The starting design was a 65-residue minibinder that laid its first strand alongside a strand near the N-terminus of its target, a SET domain-containing protein. All structures and binding outcomes described here were computational predictions, and none was measured.

Target sequence: MALRFDPSHTDVAVALKRSRIDGYGVFAGEAIASGRRLGLLTGESITVAEARRRAQAGGRLMLVELSPARAIDASRSQDAMRFTNHSCAPNARIQVEHGEISFLALRDIATGEELTVDYGLTHHDGRLACHCGAPSCRHWL

Starting binder sequence: NLYSSLMQFQIYKKKDEDGNTIRVVEIEEYRYEDGKRLKYYITEYYDKNGKFLRAEERVEDATGQ

Predicted structure:
Amino acid sequence: MALRFDPSHTDVAVALKRSRIDGYGVFAGEAIASGRRLGLLTGESITVAEARRRAQAGGRLMLVELSPARAIDASRSQDAMRFTNHSCAPNARIQVEHGEISFLALRDIATGEELTVDYGLTHHDGRLACHCGAPSCRHWL
Amino acid sequence: NLYSSLMQFQIYKKKDEDGNTIRVVEIEEYRYEDGKRLKYYITEYYDKNGKFLRAEERVEDATGQ
Repeated sequence: MALRFDPSHTDVAVALKRSRIDGYGVFAGEAIASGRRLGLLTGESITVAEARRRAQAGGRLMLVELSPARAIDASRSQDAMRFTNHSCAPNARIQVEHGEISFLALRDIATGEELTVDYGLTHHDGRLACHCGAPSCRHWL
Repeated sequence: NLYSSLMQFQIYKKKDEDGNTIRVVEIEEYRYEDGKRLKYYITEYYDKNGKFLRAEERVEDATGQ
């Protein structure tokens, strides 16, 4: 299936291309000020129980818990931010407010930098190598 | 996956000649057809609310690249 993107939820200029970190990555297409909203991430609304069942089934998923009961499965999202990669020293963060997932710059970001967030522990249980390149890199996800 | 390594995208906003904000998705994609490696350049235009307006396409023969 061809990749398709809806640009309406991307607030800054970005490039989506191969990343040294993992698969596709999201790269700044302009200079971005600290605190700027980068974009939103939408997806399928599901229960946390269903999200955990999908994670146990394996594969590459983009799951975000909104509350103890609700989650978003953004694995098939048409929003570019779904490709934002993990870094142990990120330049952006995920914010969940009022059922909305947003990405915000943690600092000034130069054109060409890859946008990254710290996803914390992943469902890979430390079995997937991290290639973020940060000096403080945990090396496993 | 193999498809993700064959594509890249640029997503940004700009002003048209009338000063209206439009959103642009530029796509570069390699496709393999009839023994040739083809490079597609596709540009999609959307209004400020994300409604699709039009697309443009150009193709190059990239066999051997």

Backbone hydrogen bonds joined binder Phe9 to target Leu16 and binder Ile11 to target Val14, and both binder side chains rested on a hydrophobic patch around target Phe5 and Leu16. At one end of this pairing, binder Ser4 and Met7 hydrogen-bonded through their backbones to target Tyr24. At the other, Arg23, Val25 and Tyr46, from the binder's second and third strands, gathered around target Pro7. Each design was made from the best one so far, called the parent, and compared with it.

The first design had alanine in place of Ser4, which lay against target Tyr24, and arginine in place of Lys13, which sat near the like charge of target Arg36. It scored below the parent and could not be placed reliably on the target. Arginine may have kept an unfavorable charge pairing, but the effects of the two substitutions could not be separated.

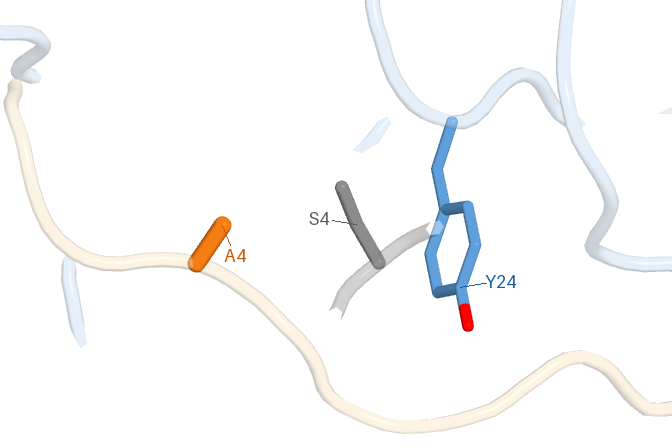
Alanine in place of Ser4 is overlaid on the parent's pose near target Tyr24, with the old side chain gray, the new one orange and target residues blue. Here and below, any dashes link polar atoms that lie close in one sampled model; the discussion ignores those that don't recur across predictions.

Next came glutamate in place of Gln8, which touched target Lys17, and phenylalanine in place of Ile11, which nestled among target Phe5, Pro7, Thr10, Val14 and Leu16. The pair was predicted to impair binding severely, and no dependable pose emerged. An aromatic ring may have been too bulky for the space that isoleucine filled.

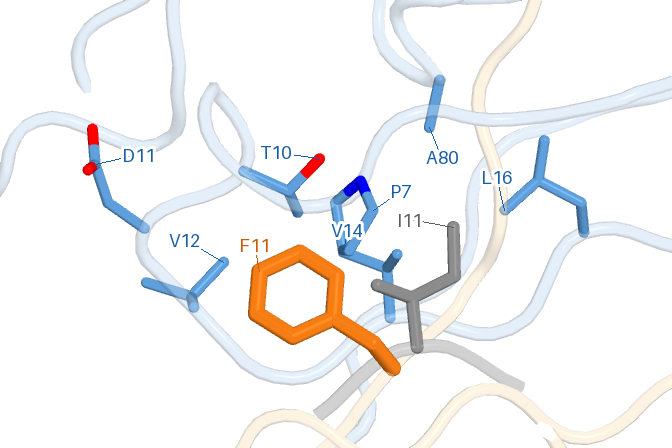
Phenylalanine in place of Ile11 is overlaid on the parent's pose among target Pro7, Thr10, Val14 and Leu16.

Lysine in place of Tyr12 was combined with tryptophan in place of Arg23. The tyrosine had covered target Ala13, while the arginine had lain against target Pro7 and Ser8 and hydrogen-bonded to the backbone of Pro7 and Thr10. This design scored far below the parent, and its position on the target was uncertain. Lost aromatic packing or a rigid indole crowding the target loop could have been responsible.

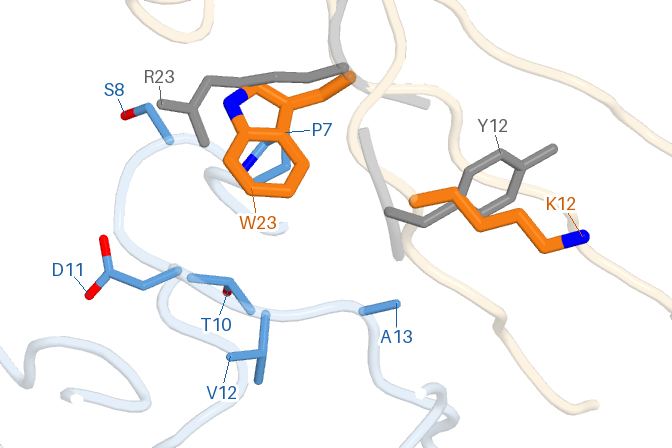
Tryptophan in place of Arg23 and lysine in place of Tyr12 are shown with target Pro7, Ser8, Thr10 and Ala13.

Another design put glutamate in place of both Leu6, a loop residue with no steady target contact, and Gln8, the neighbor of target Lys17. It was predicted to improve binding greatly and became the parent. Binder Glu8 still lay against target Lys17, and Glu6 grazed target Tyr24. Binder Tyr3 gained a hydrogen bond to the backbone of target Arg4 and contact with target Phe5, while binder Phe9 traded target Leu3 for Arg4. Negative charge probably suited the target's basic Lys17 and Arg18, although neither glutamate formed a modelled salt bridge and neither could be credited alone.

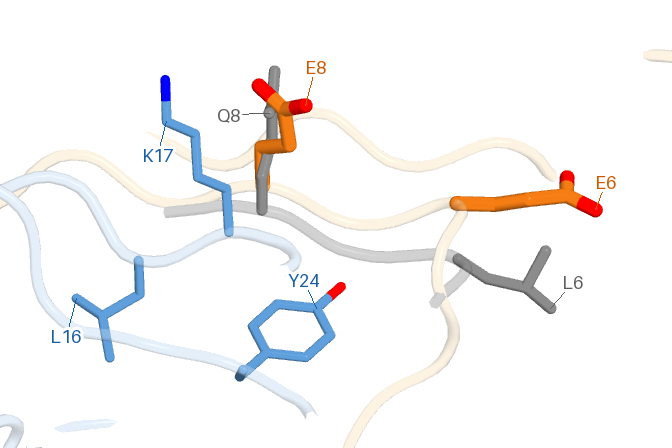
Glutamates in place of Leu6 and Gln8 are shown with target Leu16, Lys17 and Tyr24.

With both glutamates carried forward, the binder received phenylalanine in place of Asn1, which had no steady contact, and proline in place of Ser5, which brushed target Arg18 and Tyr24. The result scored far below the parent. Phe1 only skimmed target Arg60, Leu61 and Met62, and Pro5 stayed lightly against target Tyr24. Binder Tyr3 and Met7 lost their hydrogen bonds to the target, perhaps because proline constrained the loop between them.

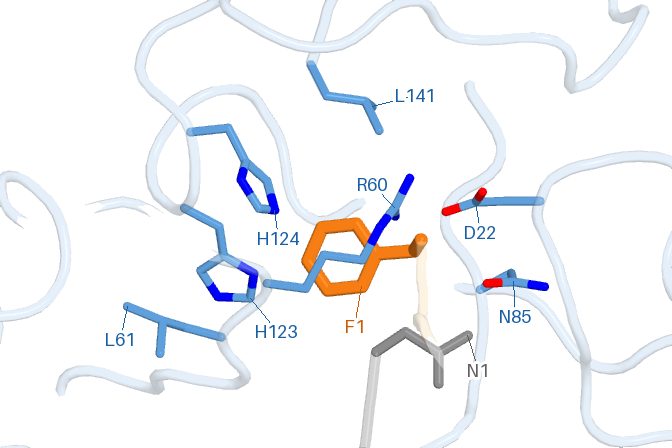
Phenylalanine in place of Asn1 is shown near target Arg60 and Leu61, with the parent overlaid on the new pose.

Leucine in place of Met7 came with tryptophan in place of Glu29. Both old residues had met target Arg4, the methionine by packing and the glutamate by a salt bridge, and Met7 had also bonded to target Tyr24. Binding was predicted to be greatly impaired, with no trustworthy pose. Removing the arginine's charge partner was one plausible cause.

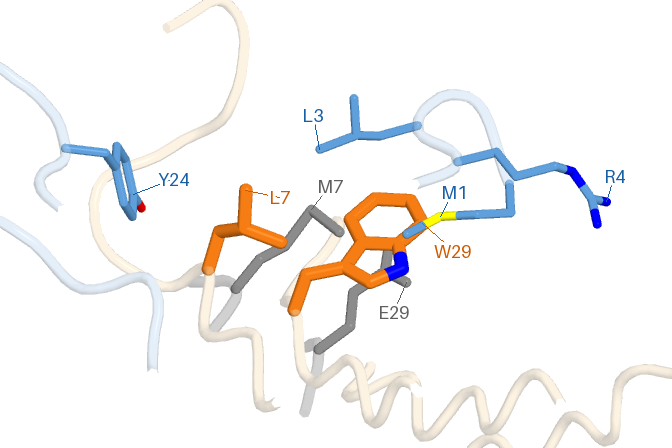
Leucine in place of Met7 and tryptophan in place of Glu29 are shown with target Leu3, Arg4 and Tyr24.

The following design carried glutamate in place of Tyr46, which leaned on target Leu3 and Pro7, and leucine in place of Phe52, which had no steady target contact. It scored far below the parent and did not dock convincingly. A carboxylate was probably a poor replacement for a ring against these nonpolar residues, though the loss of Phe52 could also have unsettled the binder's fold.

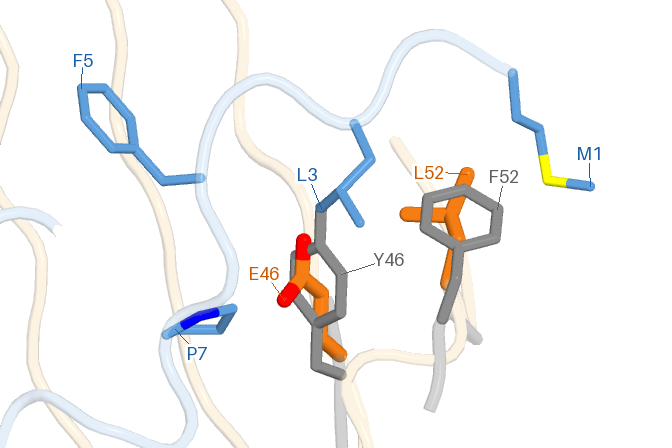
Glutamate in place of Tyr46 and leucine in place of Phe52 are overlaid on the parent's pose, with target Leu3, Phe5 and Pro7.

Glutamine in place of Asn1, which lacked a steady partner, was paired with tyrosine in place of Glu44, which just reached target Ala2. These substitutions were predicted to impair binding. Neither new residue held a target contact, and binder Ile11 lost its packing against target Leu16. The contacts did not explain how such peripheral changes had this effect.

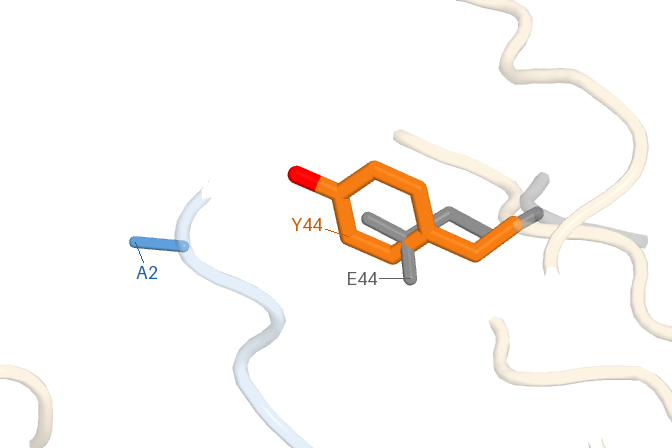
Tyrosine in place of Glu44 is shown with target Ala2.

Arginine in place of Lys13 returned, now with glutamate in place of Val25. In this parent the lysine grazed target Asp11 and the valine sat against target Pro7. The design scored far lower, and its placement was unresolved. Burying a charge against the proline ring was probably costly, but Arg13 had now appeared in two lower-scoring designs and could have contributed.

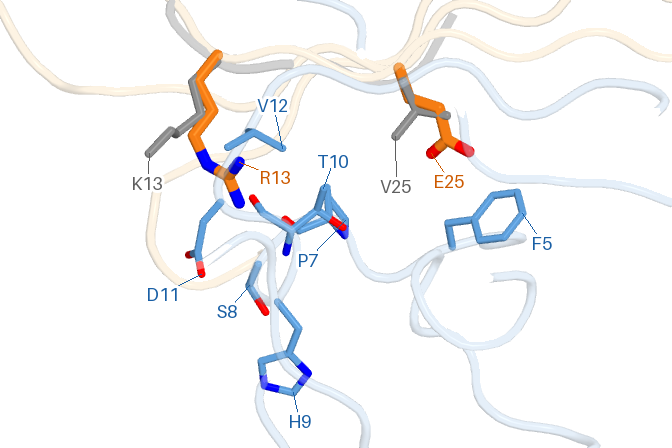
Glutamate in place of Val25 and arginine in place of Lys13 are overlaid on the parent's pose near target Pro7 and Asp11.

The next design had tyrosine in place of Phe9, which contacted target Arg4, Phe5, Leu16 and Tyr24, and aspartate in place of Glu44, which brushed target Ala2. It scored below the parent. Tyr9 kept the strand pairing and hydrogen-bonded to the backbone of target Leu3, but left target Arg4 and Tyr24, while Asp44 made no steady contact. Binder Met7, Ile27 and Tyr46 gained contacts near the target's N-terminus as binder Tyr3 and Ile11 lost some of theirs. Accommodating the hydroxyl may have shifted the hydrophobic packing.

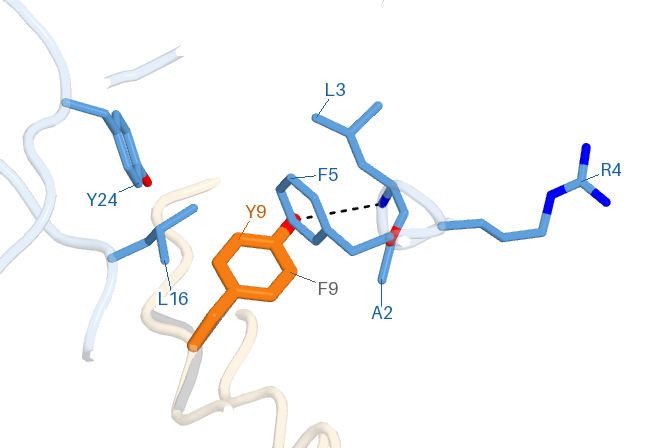
Tyrosine in place of Phe9 is shown with target Leu3, Arg4, Phe5, Leu16 and Tyr24.

Tryptophan was then put in place of both Leu2, which had no steady contact, and Val25, which rested on target Pro7. This was predicted to impair binding sharply, leaving no well-defined complex. Together with the glutamate design, it suggested that binder position 25 needed a small nonpolar side chain, though neither replacement was tested alone.

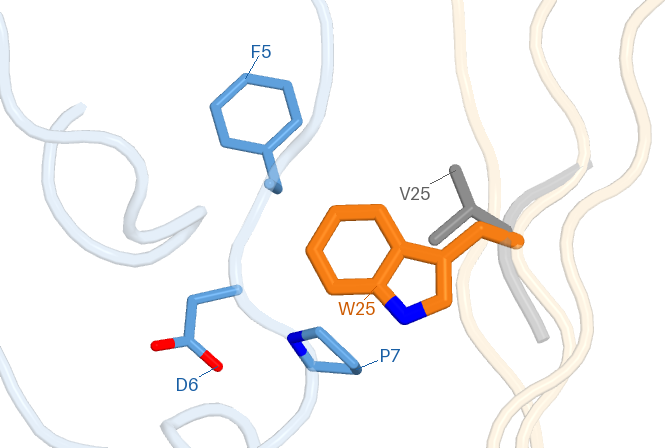
Tryptophan in place of Val25 is shown with target Phe5, Asp6 and Pro7.

Another design had valine in place of both Ser5, at the edge of target Arg18 and Tyr24, and Ile11, in the hydrophobic patch. It scored far below the parent and gave no reliable pose. The shorter side chain may have underfilled the patch, or a branched residue at position 5 may have distorted the binder's loop.

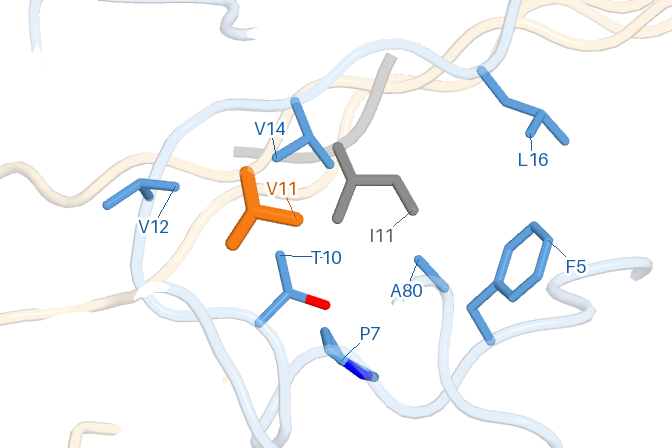
Valine in place of Ile11 is shown among target Phe5, Pro7, Thr10, Val14 and Leu16.

Methionine in place of Tyr3 came with serine in place of Arg23. The tyrosine had bonded to the backbone of target Arg4 and touched target Phe5, Tyr24 and Phe83, and the arginine had bonded to the target loop at Pro7 and Thr10. Predicted binding was about unchanged, and the parent was kept. Met3 retained the aromatic neighbors and Ser23 still touched target Pro7, but the hydrogen bonds at both positions were gone, suggesting that they were dispensable.

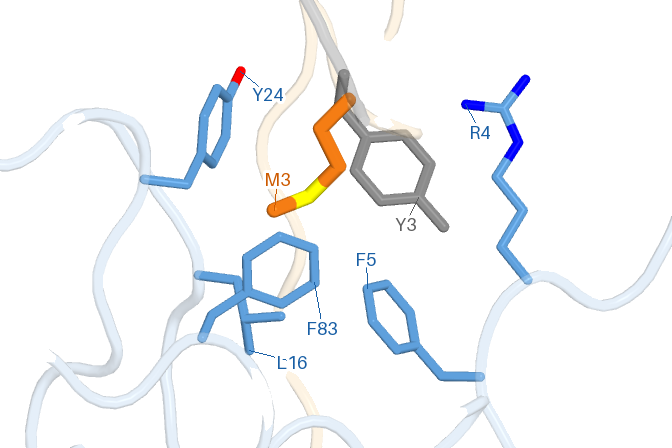
Methionine in place of Tyr3 is shown with target Arg4, Phe5, Tyr24 and Phe83.

Tryptophan in place of Ser5, which lightly touched target Arg18 and Tyr24, was joined by methionine in place of Ile11, which sat between target Pro7 and Leu16. The design scored far below the parent, with no credible docked arrangement. Flexible methionine may have fitted the patch poorly. However, every design that replaced Ser5 had fallen steeply, so the loop substitution was an equally plausible cause.

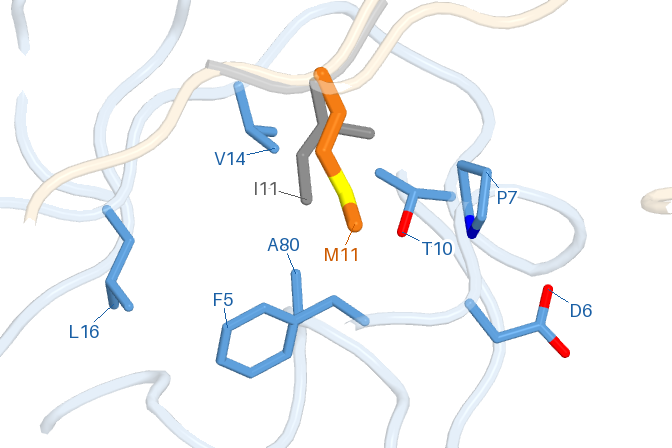
Methionine in place of Ile11 is shown among target Phe5, Pro7, Val14 and Leu16.

Aspartate in place of Ser4 and valine in place of Met7 altered the residues whose backbones bonded to target Tyr24, with Met7 also touching target Arg4. The design scored about level with the parent and was not carried forward. Both backbone bonds survived and Val7 settled against target Tyr24, although binder Tyr3 lost its hold on target Arg4 and Phe5. Bonding through the main chain probably allowed these side chains some freedom.

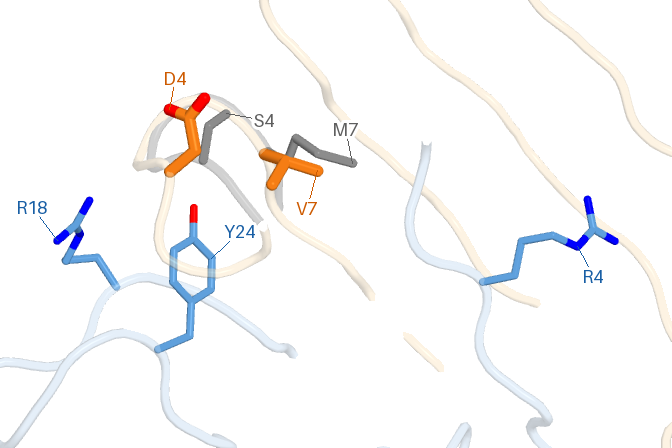
Valine in place of Met7 and aspartate in place of Ser4 are shown with target Arg4, Arg18 and Tyr24.

Next were glutamine in place of Leu2, which had no steady contact, and arginine in place of Gln10, which skimmed target Val14 and Ala15. The pair was predicted to improve binding, and this design became the parent. Gln2 still had no steady partner, and Arg10 made the same light contacts. Binder Phe9 regained target Leu3, while binder Tyr3 let go of target Arg4, Phe5 and Phe83. These contacts did not readily explain the gain.

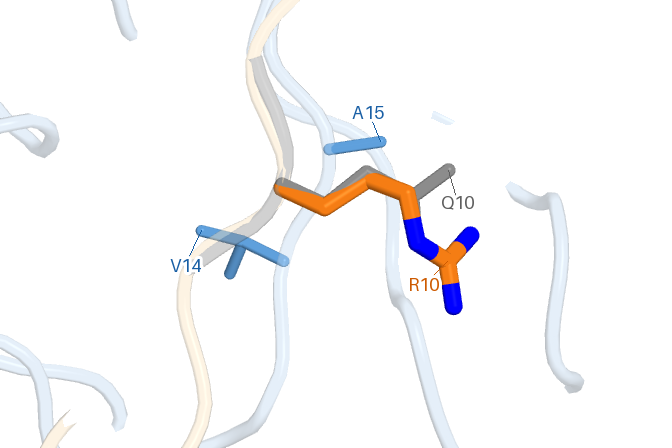
Arginine in place of Gln10 is shown with target Val14 and Ala15.

The new parent received glutamate in place of Met7, whose backbone bonded to target Tyr24, and leucine in place of Ile11, which still filled the hydrophobic patch. This design scored about the same, so the parent stayed. Both positions kept their backbone bonds, but the packing of Leu11 narrowed to target Pro7. Binder Arg10 moved against target Ala15 and binder Lys13 bonded to the backbone of target Asp11, which may have compensated.

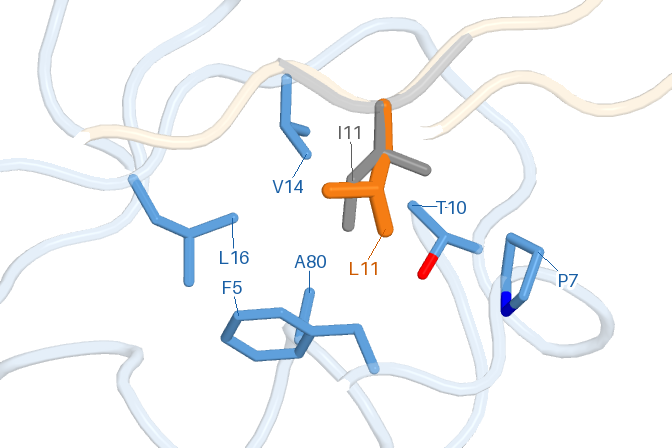
Leucine in place of Ile11 is shown with target Phe5, Pro7, Thr10, Val14 and Leu16.

Tyrosine in place of Glu6, which grazed target Arg18 and Tyr24, was combined with arginine in place of Glu8, which lay against target Lys17. The substitutions were predicted to impair binding greatly, and the binder could not be positioned with confidence. Removing both acids and setting a positive charge beside the target's lysine probably turned attraction into repulsion.

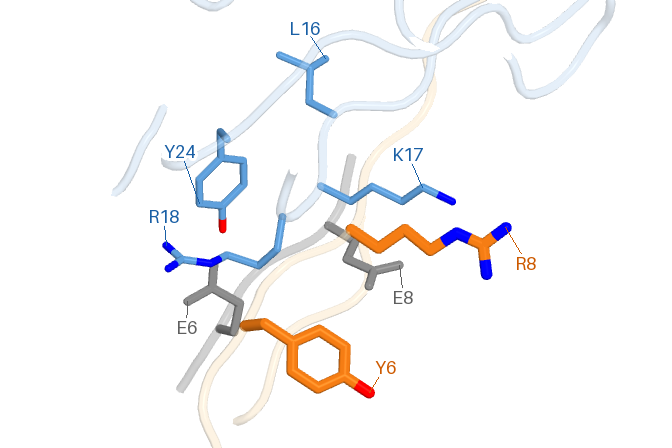
Arginine in place of Glu8 and tyrosine in place of Glu6 are overlaid on the parent's pose near target Lys17, Arg18 and Tyr24.

The best design overall had glutamine in place of Leu2, glutamate in place of both Leu6 and Gln8, and arginine in place of Gln10. It scored far above the start. Its confidently predicted interface kept the original strand pairing and included a salt bridge from binder Glu44 to target Arg4.

Best binder sequence: NQYSSEMEFRIYKKKDEDGNTIRVVEIEEYRYEDGKRLKYYITEYYDKNGKFLRAEERVEDATGQ

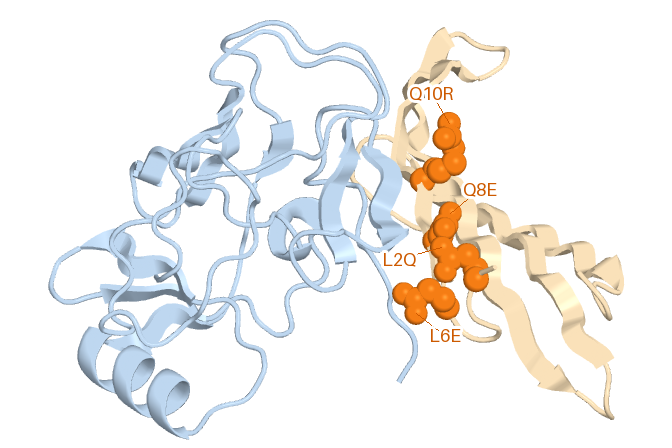
The whole complex is shown with the target pale blue, the binder pale orange and the side chains that differ from the start as orange spheres.

The predictions favored a binder strand paired with target Val14 and Leu16, carrying phenylalanine at position 9 and isoleucine at 11, with leucine tolerated there in one design. They also favored glutamates at binder positions 6 and 8, near target Lys17 and Arg18, and the nonpolar surfaces of binder Val25 and Tyr46 against target Pro7. The higher-scoring designs kept binder Ser5, Glu29 and Glu44, and Gln2 and Arg10 helped as a pair. Binder positions 3, 4, 7 and 23 accepted some replacements that preserved their packing or backbone bonds.

Since substitutions always came in pairs, each single-position preference remained an inference. Within that limit, the predictions argued against positive charge at binder position 8, an added hydroxyl at 9, an aromatic ring at 11, and charge or extra bulk at position 25, or charge at 46, where the binder closed around target Pro7.